Researcher: The target is a transcriptional regulator, possibly a single domain, and the binder is a nanobody, each numbered sequentially along its chain.

Target: MGITKLLEVPMFEKVTKHFKVAALRRRIRKLRIDEAAQIAVVNAQVDVINKAKSAPWYFVEDMIEGNRRLAVIQAALKANLQELDRLTKRQ

Starting nanobody: QVQLVESGGGSVQAGGSLRLSCAASGSISNFFLMGWYRQAPGKQRELVAAINIFGNTKYADFVKGRFTISRDNAKNTVYLQMNSLKPEDTAVYYCKAESLRVNPSEEEYDYWGQGTQVTVSS

Here is the predicted structure of the unmutated complex.
């Protein structure tokens, strides 16, 4: 059991926090890029349907999936932004 | 701020009919997908029927043509006509509305009603 490692936690924890914040910021940037790309996909699908005024069911299923993919990305963004705020909160 | 208000629930004898309504109020008026879910005591919530903004519908297998979902986009309202009701249809019925997530505003995108009780006695 590494009890010496536990006693070194304060210094190691500060270094770990810096890397964790940097990793969170990088992940958030990637998620924003992924969100923008997925929004473009859904917007293109909406444009097609608006011109056609109807859609076959498989196209509707693709739009439902596209919207759910946005939900996943946006949930991940929210969680990472909340964690970043917790680690860097300003009073 | 969006509120979904269900109505039309109640008690009916087996073989009877009920018509559920769900009206959406608030700042969002163009829901991509609206639908009905139900939950009986001790069971998981399950999809009953869904309808999208284009009028395409989907039904759970247990519906077997007994229920019809429709919507009035002008009133932002979805309906469930329930015919040939069976005791196993007894449940709380929840309305759900879902908007497209292409506008990353501060608003929520998934909305649920409070539920309306449907009781079918034999």
């Amino acid at each position: 059991m590494g009890i010496t490692k536990l006693l070194e936690v304060p210094m190691f924890e500060k270094v770990t926090k810096h890397f964790k914040v940097a990793a969170l910021r990088r992940r958030i940037r990637k998620l924003r890029i992924d969100e923008a790309a997925q929004i473009a996909v859904v917007n293109a699908q909406v444009d097609v349907i608006n011109k056609a005024k109807s859609a076959p069911w498989y196209f509707v299923e693709d739009m439902i999936e596209g919207n759910r993919r946005l939900a996943v990305i946006q949930a991940a963004l929210k969680a990472n932004l909340q964690e970043l705020d917790r680690l860097t909160k300003r009073q | 701020q969006v509120q979904l208000v269900e109505s039309g629930g109640g008690s009916v004898q087996a073989g009877g009919s009920l018509r559920l309504s769900c009206a959406a109020s608030g700042s969002i008026s163009n829901f991509f997908l609206m639908g009905w879910y139900r939950q009986a005591p001790g069971k998981q919530r399950e999809l009953v029927a869904a309808i999208n903004i284009f009028g395409n519908t989907k039904y759970a297998d247990f519906v077997k043509g007994r229920f019809t979902i429709s919507r009035d986009n002008a009133k932002n309202t979805v309906y469930l006509q329930m015919n040939s009701l069976k005791p196993e249809d007894t449940a709380v019925y929840y309305c759900k509305a879902e908007s497209l997530r292409v506008n990353p505003s501060e608003e929520e995108y998934d909305y649920w009603g409070q539920g309306t009780q449907v009781t079918v006695s034999s």

Modeller: The structures and every gain or loss in binding are computed predictions, unconfirmed by measurement.

Researcher: The first mutant is Phe32Leu + Asn56Asp + Glu107Asn. Phe32 lies against target Met63 and Ile64, Asn56 touches target Trp57 and hydrogen-bonds to the Ala55 backbone, and Glu107 has no steady partner. What happens?

Modeller: The combination is predicted to boost binding and becomes the template. The pose shifts: Leu32 adds target Val60, Asp56 keeps only Trp57, and Asn107 hydrogen-bonds to the target's Ala71 backbone. Binder Arg101 leaves target Asn67 and Leu70, while binder Leu33 and Asn52 reach Trp57. Better hydrophobic fit may contribute, but no replacement can take sole credit.

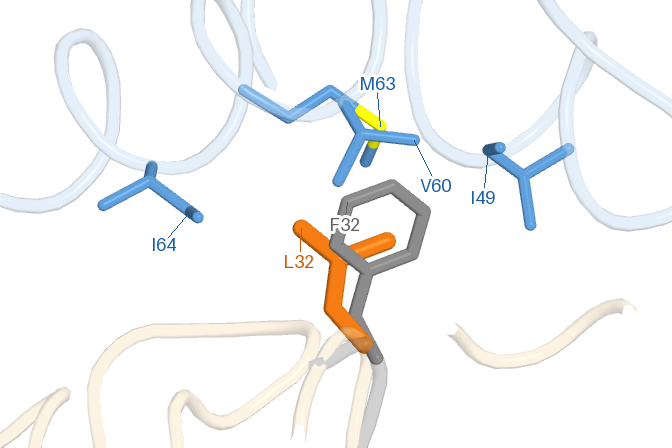
Phe32Leu near target Val60, Met63 and Ile64, with the old binder overlaid on the new pose, old side chain gray, new orange and target residues blue. Only one of the repeated predictions is pictured each time, with dashes for its possible hydrogen bonds; the description keeps to bonds found in a majority of the models.

Researcher: What about Leu32Phe + Asn107Ile + Tyr109Phe? Leu32 and Asn107 have the contacts just described, and Tyr109 rests on target Asn67, Arg68 and Ala71.

Modeller: It is expected to hurt badly, and no reliable complex emerges. Removing the amide and hydroxyl from CDR3 may leave polar target groups without partners.

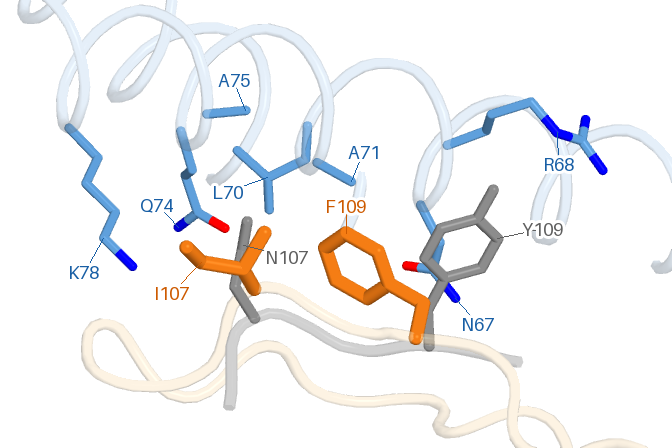
Tyr109Phe and Asn107Ile near target Asn67, Arg68, Ala71 and Gln74.

Researcher: Take Asp56Tyr + Lys58Ser + Arg101Leu. Asp56 and Lys58 touch target Trp57, and Lys58 forms a salt bridge with target Glu61. Arg101 now hydrogen-bonds to target Asn43 and leans on Val46.

Modeller: This is computed to be strongly unfavorable, with no dependable pose. Serine cannot supply the salt bridge, nor leucine the side-chain hydrogen bond, so either loss could matter.

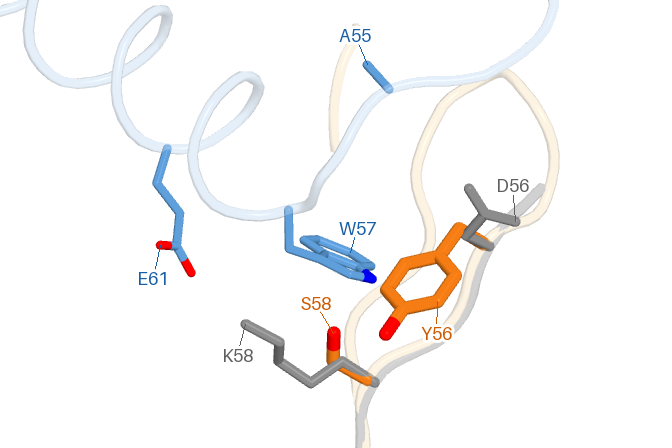
Asp56Tyr and Lys58Ser, overlaid on the earlier pose, beside target Ala55, Trp57 and Glu61.

Researcher: And Glu106Ser, at a CDR3 position with no lasting target contact?

Modeller: It is expected to help, and the template now includes it. Ser106 has no steady partner either, so the contacts do not explain the gain.

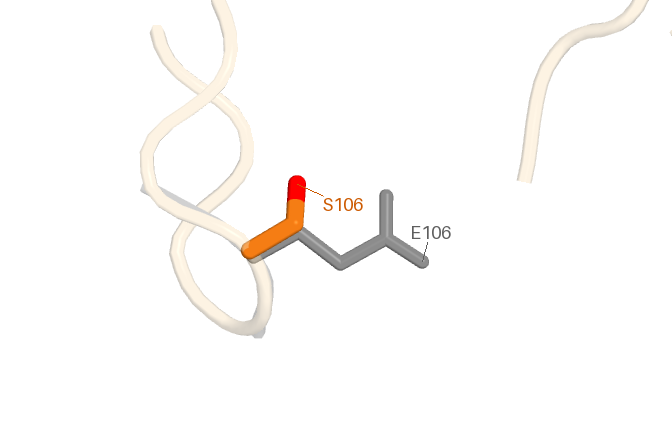
Glu106Ser, with no target residue close enough to draw.

Researcher: How does Leu32Phe + Asn107Met fare? Leu32 sits on target Met63 and Ile64, and Asn107 bonds to the Ala71 backbone.

Modeller: It is far inferior by the score, and its placement is uncertain. Both mutants pairing Phe32 with a hydrophobic residue at 107 lose the pose. The starting design accommodates Phe32, so the ring alone may not be responsible.

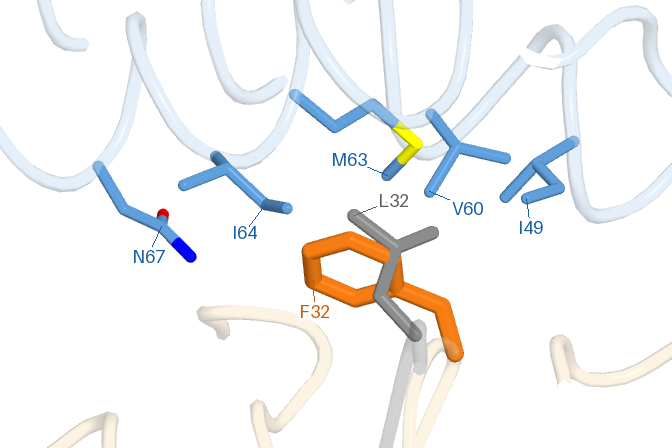
Leu32Phe among target Val60, Met63 and Ile64.

Researcher: Consider Glu98Leu + Arg101Met + Tyr109Thr. Glu98 touches target Ile64, Arg101 meets Asn43 and Val46, and Tyr109 covers Asn67, Arg68 and Ala71.

Modeller: The prediction is sharply diminished binding, without a credible pose. Methionine lacks arginine's hydrogen-bond donors, and threonine probably covers less of the helix than tyrosine.

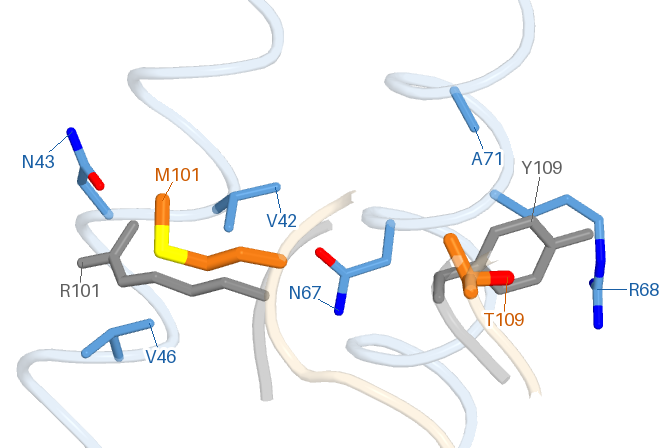
Tyr109Thr and Arg101Met near target Asn43, Val46, Asn67 and Arg68.

Researcher: What of Lys58Glu + Arg101Leu + Val102Leu? Lys58 pairs with target Glu61, Arg101 with Asn43, and Val102 nestles against Asn67, Leu70 and Ala71.

Modeller: These are expected to hurt severely, and the binder finds no convincing position. Glu58 would face a like charge at target Glu61, a plausible penalty, though the other replacements cloud the cause.

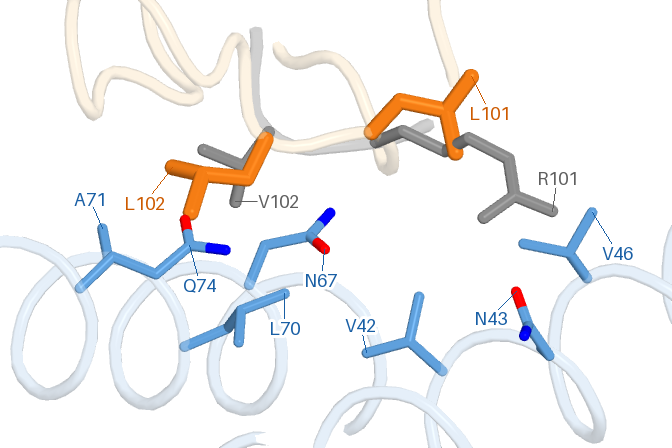
Val102Leu and Arg101Leu, overlaid on the earlier pose, near target Asn43, Val46, Leu70 and Ala71.

Researcher: Next is Phe54Leu + Glu98Asn. Phe54 contacts target Ile49 and the loop from Ala52 to Ala55, while Glu98 touches Ile64.

Modeller: The pair is computed to be favorable and joins the template. Leu54 keeps those contacts except target Lys53, and Asn98 still touches Ile64. A smaller group may suit the loop, or a neutral amide may be easier to bury beside isoleucine than a charge.

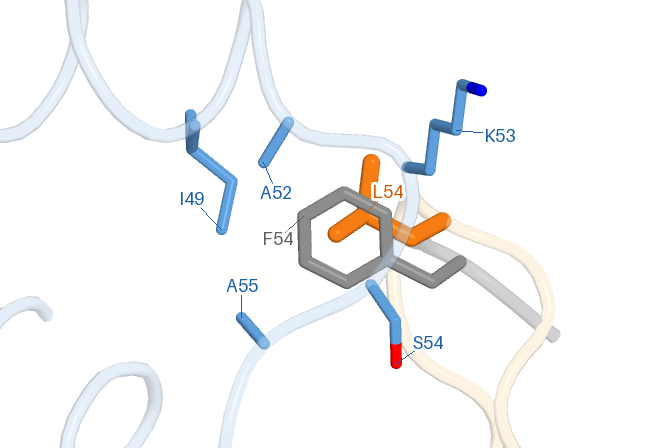
Phe54Leu beside target Ile49 and the Ala52 to Ala55 loop.

Researcher: What does Asn103Pro do? Asn103 has no consistent contact with the target.

Modeller: It is predicted to diminish binding, so Asn103 stays. Binder Pro103 and Ser106 gain backbone hydrogen bonds to target Gln74, Val102 to Asn67, and Asp56 bonds to the Ala55 backbone. However, binder Asn107 loses target Ala71. Proline seems to rearrange CDR3, and here the new bonds apparently do not repay the cost.

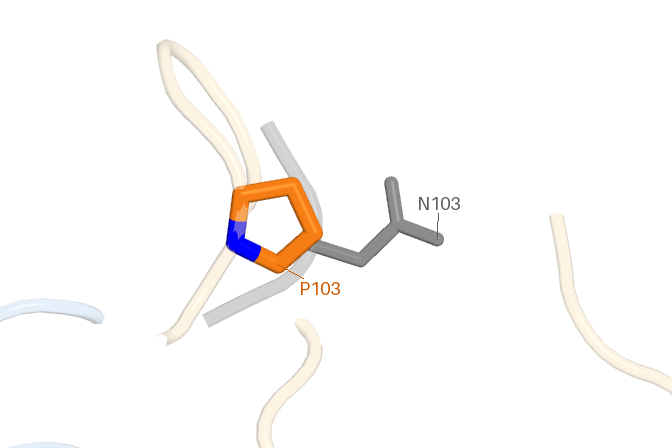
Asn103Pro, with no target residue near enough to show.

Researcher: And Thr57Lys, where the binder's threonine only grazes target Trp57?

Modeller: It is level with the template by the score and is not kept. Lysine also just brushes Trp57, suggesting a peripheral position.

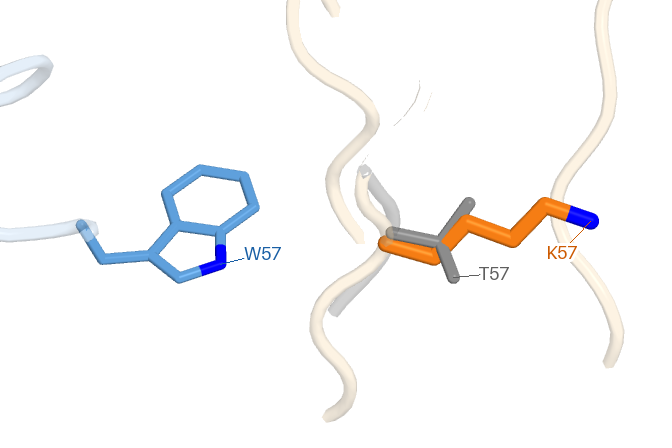
Thr57Lys beside target Trp57.

Researcher: How about Asp56Thr + Lys58Val + Val102Tyr? Asp56 and Lys58 touch target Trp57, Lys58 pairs with Glu61, and Val102 contacts Asn67, Leu70 and Ala71.

Modeller: That is computed to be highly unfavorable, leaving no trustworthy pose. Valine cannot form the salt bridge, and tyrosine may be too bulky at 102.

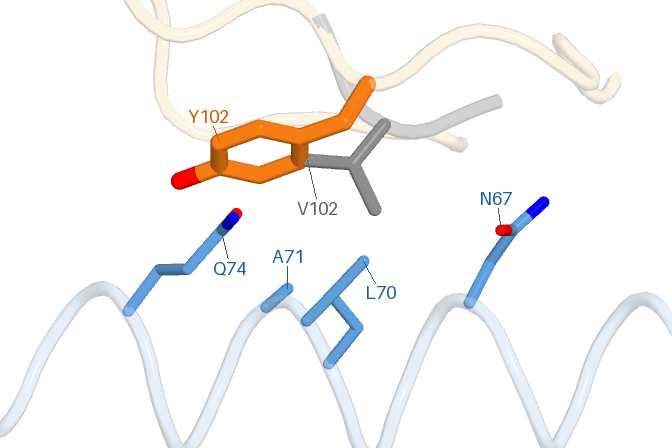
Val102Tyr, overlaid on the earlier pose, near target Asn67, Leu70, Ala71 and Gln74.

Researcher: Take Ile53Leu + Ser99Ala. Ile53 skims target Ile49, and Ser99 hydrogen-bonds through its backbone to target Asn67.

Modeller: Predicted binding is about unchanged, and the template stands. Leu53 sits more fully on Ile49, and binder Asp56 gains a bond to the target's Ala55 backbone. Ala99 preserves the Asn67 bond, which needs no side-chain hydroxyl.

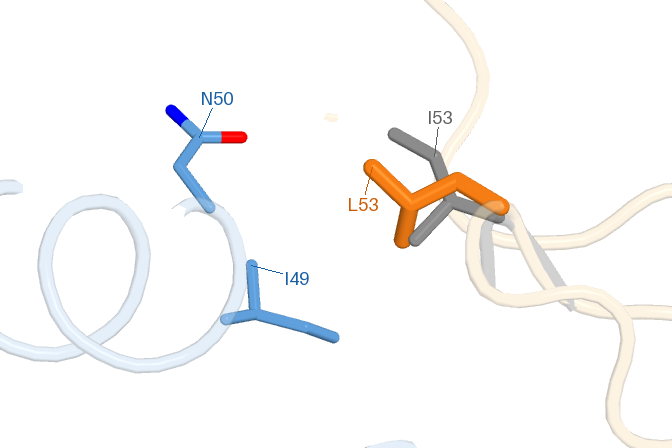
Ile53Leu near target Ile49 and Asn50.

Researcher: What about Ala50Leu + Asn52Leu + Leu100Gln? Ala50 hardly reaches target Trp57, and Asn52 lies against Trp57 and Val60. Leu100 touches target Val46 and bonds through its backbone to Asn67.

Modeller: This mutant is much inferior by the score, with no settled pose. The leucines may crowd Trp57, while glutamine puts a polar group against hydrophobic Val46.

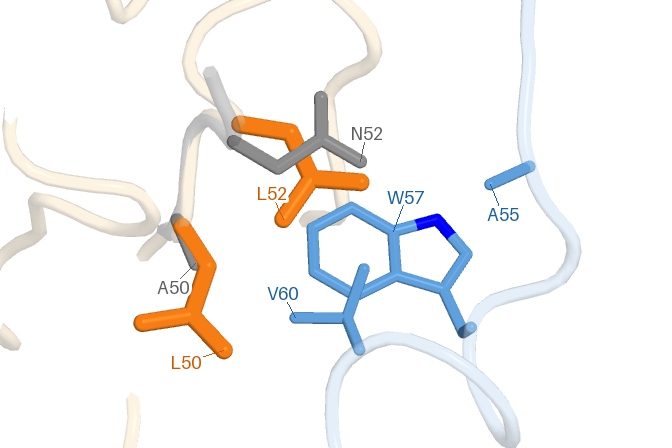
Asn52Leu and Ala50Leu, overlaid on the earlier pose, near target Ala55, Trp57 and Val60.

Researcher: Consider Leu33Ile + Ile51Trp + Asn52Tyr. Leu33 contacts target Trp57, Val60 and Ile64, Ile51 grazes Trp57, and Asn52 meets Trp57 and Val60.

Modeller: A large drop in binding is predicted. Tyr52 adds a hydrogen bond to target Glu61, but binder Lys58 loses its salt bridge there. Ile33 retains only Ile64, and Trp51 has no steady partner. Although binder Asp56 gains contacts, Leu32 loses target Val60 and Ser99 its Asn67 bond. The added bulk probably disturbs the surrounding fit.

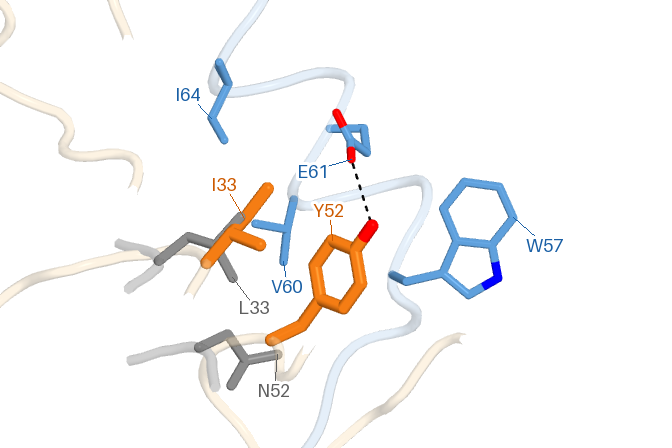
Asn52Tyr and Leu33Ile near target Trp57, Val60, Glu61 and Ile64.

Researcher: And Asn52Asp + Asp56Asn + Asn98Gln? Asn52 touches target Trp57 and Val60, Asp56 touches Trp57, and Asn98 touches Ile64.

Modeller: They are expected to hurt greatly, and the pose becomes unreliable. Asn56 is present in the starting design, so burying Asp52's charge against hydrophobic residues seems a likelier problem, though it is not isolated.

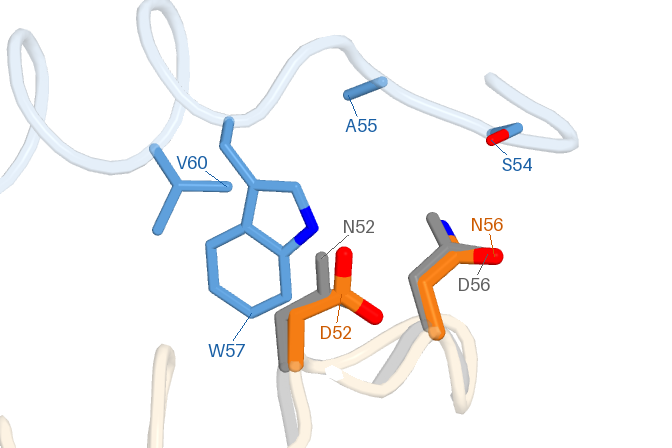
Asn52Asp and Asp56Asn, overlaid on the earlier pose, near target Ala55, Trp57 and Val60.

Researcher: What happens with Asn52Arg alone, at that same spot against target Trp57 and Val60?

Modeller: It is computed to be very unfavorable, with no well-defined complex. This replacement suffices on its own. Together with the leucine, tyrosine and aspartate mutants, it suggests a snug site suited to a small, neutral, polar residue.

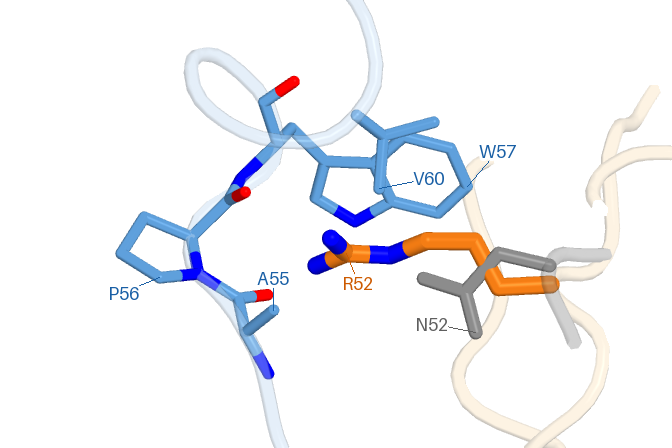
Asn52Arg, overlaid on the earlier pose, near target Ala55, Pro56, Trp57 and Val60.

Researcher: Next is Asn98Glu + Asn103Pro + Asn107Gly. Asn98 touches target Ile64, Asn103 has no steady partner, and Asn107 bonds to the Ala71 backbone.

Modeller: These are predicted to diminish binding markedly. Glu98 keeps Ile64, but Pro103 only brushes target Gln74, and Gly107 scarcely reaches Ala71 and Gln74. Binder Val102 also loses Ala71. CDR3 seems to give up an anchor without gaining another.

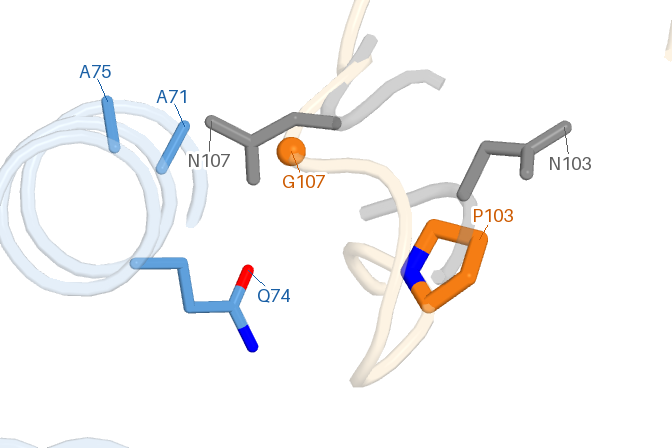
Asn107Gly and Asn103Pro near target Ala71, Gln74 and Ala75.

Researcher: How does Ser99Pro + Asn103Pro + Ser105Glu fare? Ser99's backbone bonds to target Asn67, while Asn103 and Ser105 lack stable contacts.

Modeller: It is superior by the score and becomes the template. Binder Pro103 and Ser106 make backbone bonds to target Gln74, and Val102 to Asn67. Pro99 only grazes Asn67, and Glu105 only grazes Gln74. Binder Asn107 and Tyr109 leave target Ala71, and binder Lys96 approaches the like-charged Arg68. The same new bonds appear with Asn103Pro alone, so they cannot explain the gain. Pro99 or Glu105 may stabilize the rearranged loop.

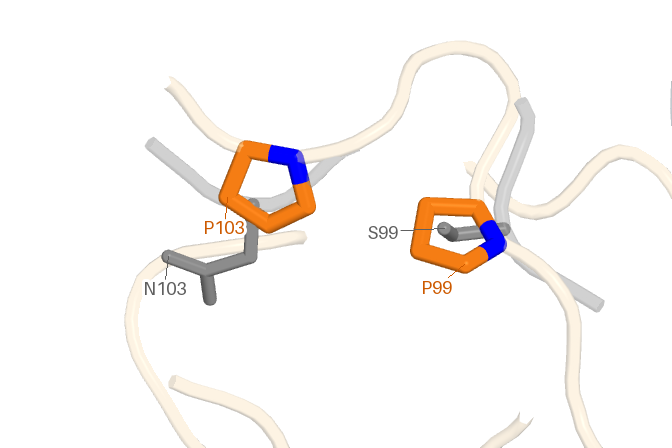
Ser99Pro and Asn103Pro, with no target residue within drawing range.

Researcher: What of Leu54Trp + Lys96Asp + Pro103His? Leu54 contacts target Ile49, Ala52, Ser54 and Ala55, Lys96 is near Arg68, and Pro103's backbone bonds to Gln74.

Modeller: The set is expected to hurt and is not kept. Trp54 adds target Lys53 and a bond to the Ala52 backbone, but Asp96 and His103 have no steady partners. Binder Val102 and Ser106 lose their backbone bonds, although Pro99 gains one to target Asn67. Losing the loop shape associated with Pro103 may outweigh relief of the charge repulsion.

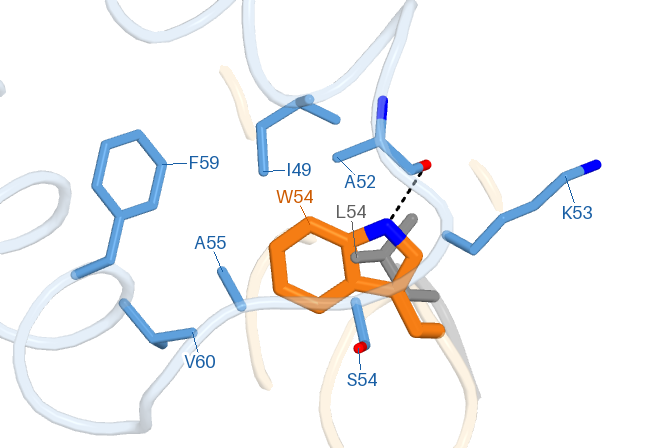
Leu54Trp beside target Ile49 and the Ala52 to Ala55 loop.

Researcher: Which design is best overall?

Modeller: The template carrying Phe32Leu + Phe54Leu + Asn56Asp + Glu98Asn + Ser99Pro + Asn103Pro + Ser105Glu + Glu106Ser + Glu107Asn. It is far superior to the start by the score, with a confidently predicted interface.

Final nanobody: QVQLVESGGGSVQAGGSLRLSCAASGSISNFLLMGWYRQAPGKQRELVAAINILGDTKYADFVKGRFTISRDNAKNTVYLQMNSLKPEDTAVYYCKANPLRVPPESNEYDYWGQGTQVTVSS

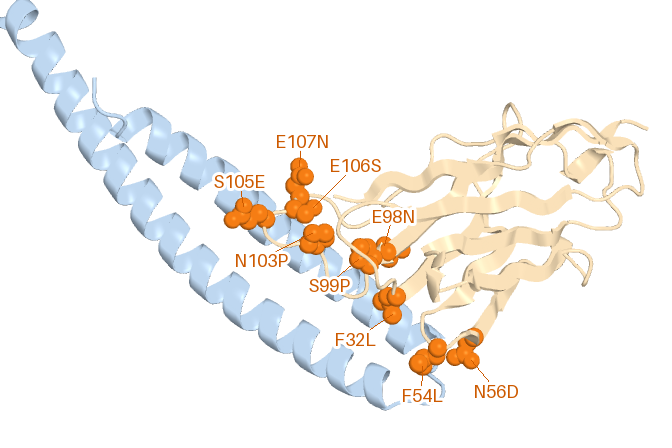
The final complex, with the target pale blue, the binder pale orange and side chains that differ from the start as orange spheres.

Researcher: What does this target want from a binder?

Modeller: The predictions favor moderately sized hydrophobic side chains: binder Leu32 and Leu33 over target Trp57, Val60, Met63 and Ile64, Ile53 and Leu54 at Ile49, Leu100 at Val46, and Val102 at Leu70 and Ala71. Small neutral amides appear to suit binder positions 52 and 98.

The favored polar pairings are binder Lys58 with target Glu61, Arg101 with Asn43, and Tyr109 with Asn67, though these binder residues are only ever replaced in combination. Binder Asp110 also forms a salt bridge with target Arg68. CDR3 offers its backbone to target Asn67 and Gln74, with Pro103 favored only alongside Pro99 and Glu105.

The predictions argue against bulk or charge at 52, most directly arginine. More tentatively, they disfavor removing the positive charges at 58 and 101, enlarging Val102, or making 107 hydrophobic. Added contacts alone do not ensure better predicted binding, especially when they displace existing ones.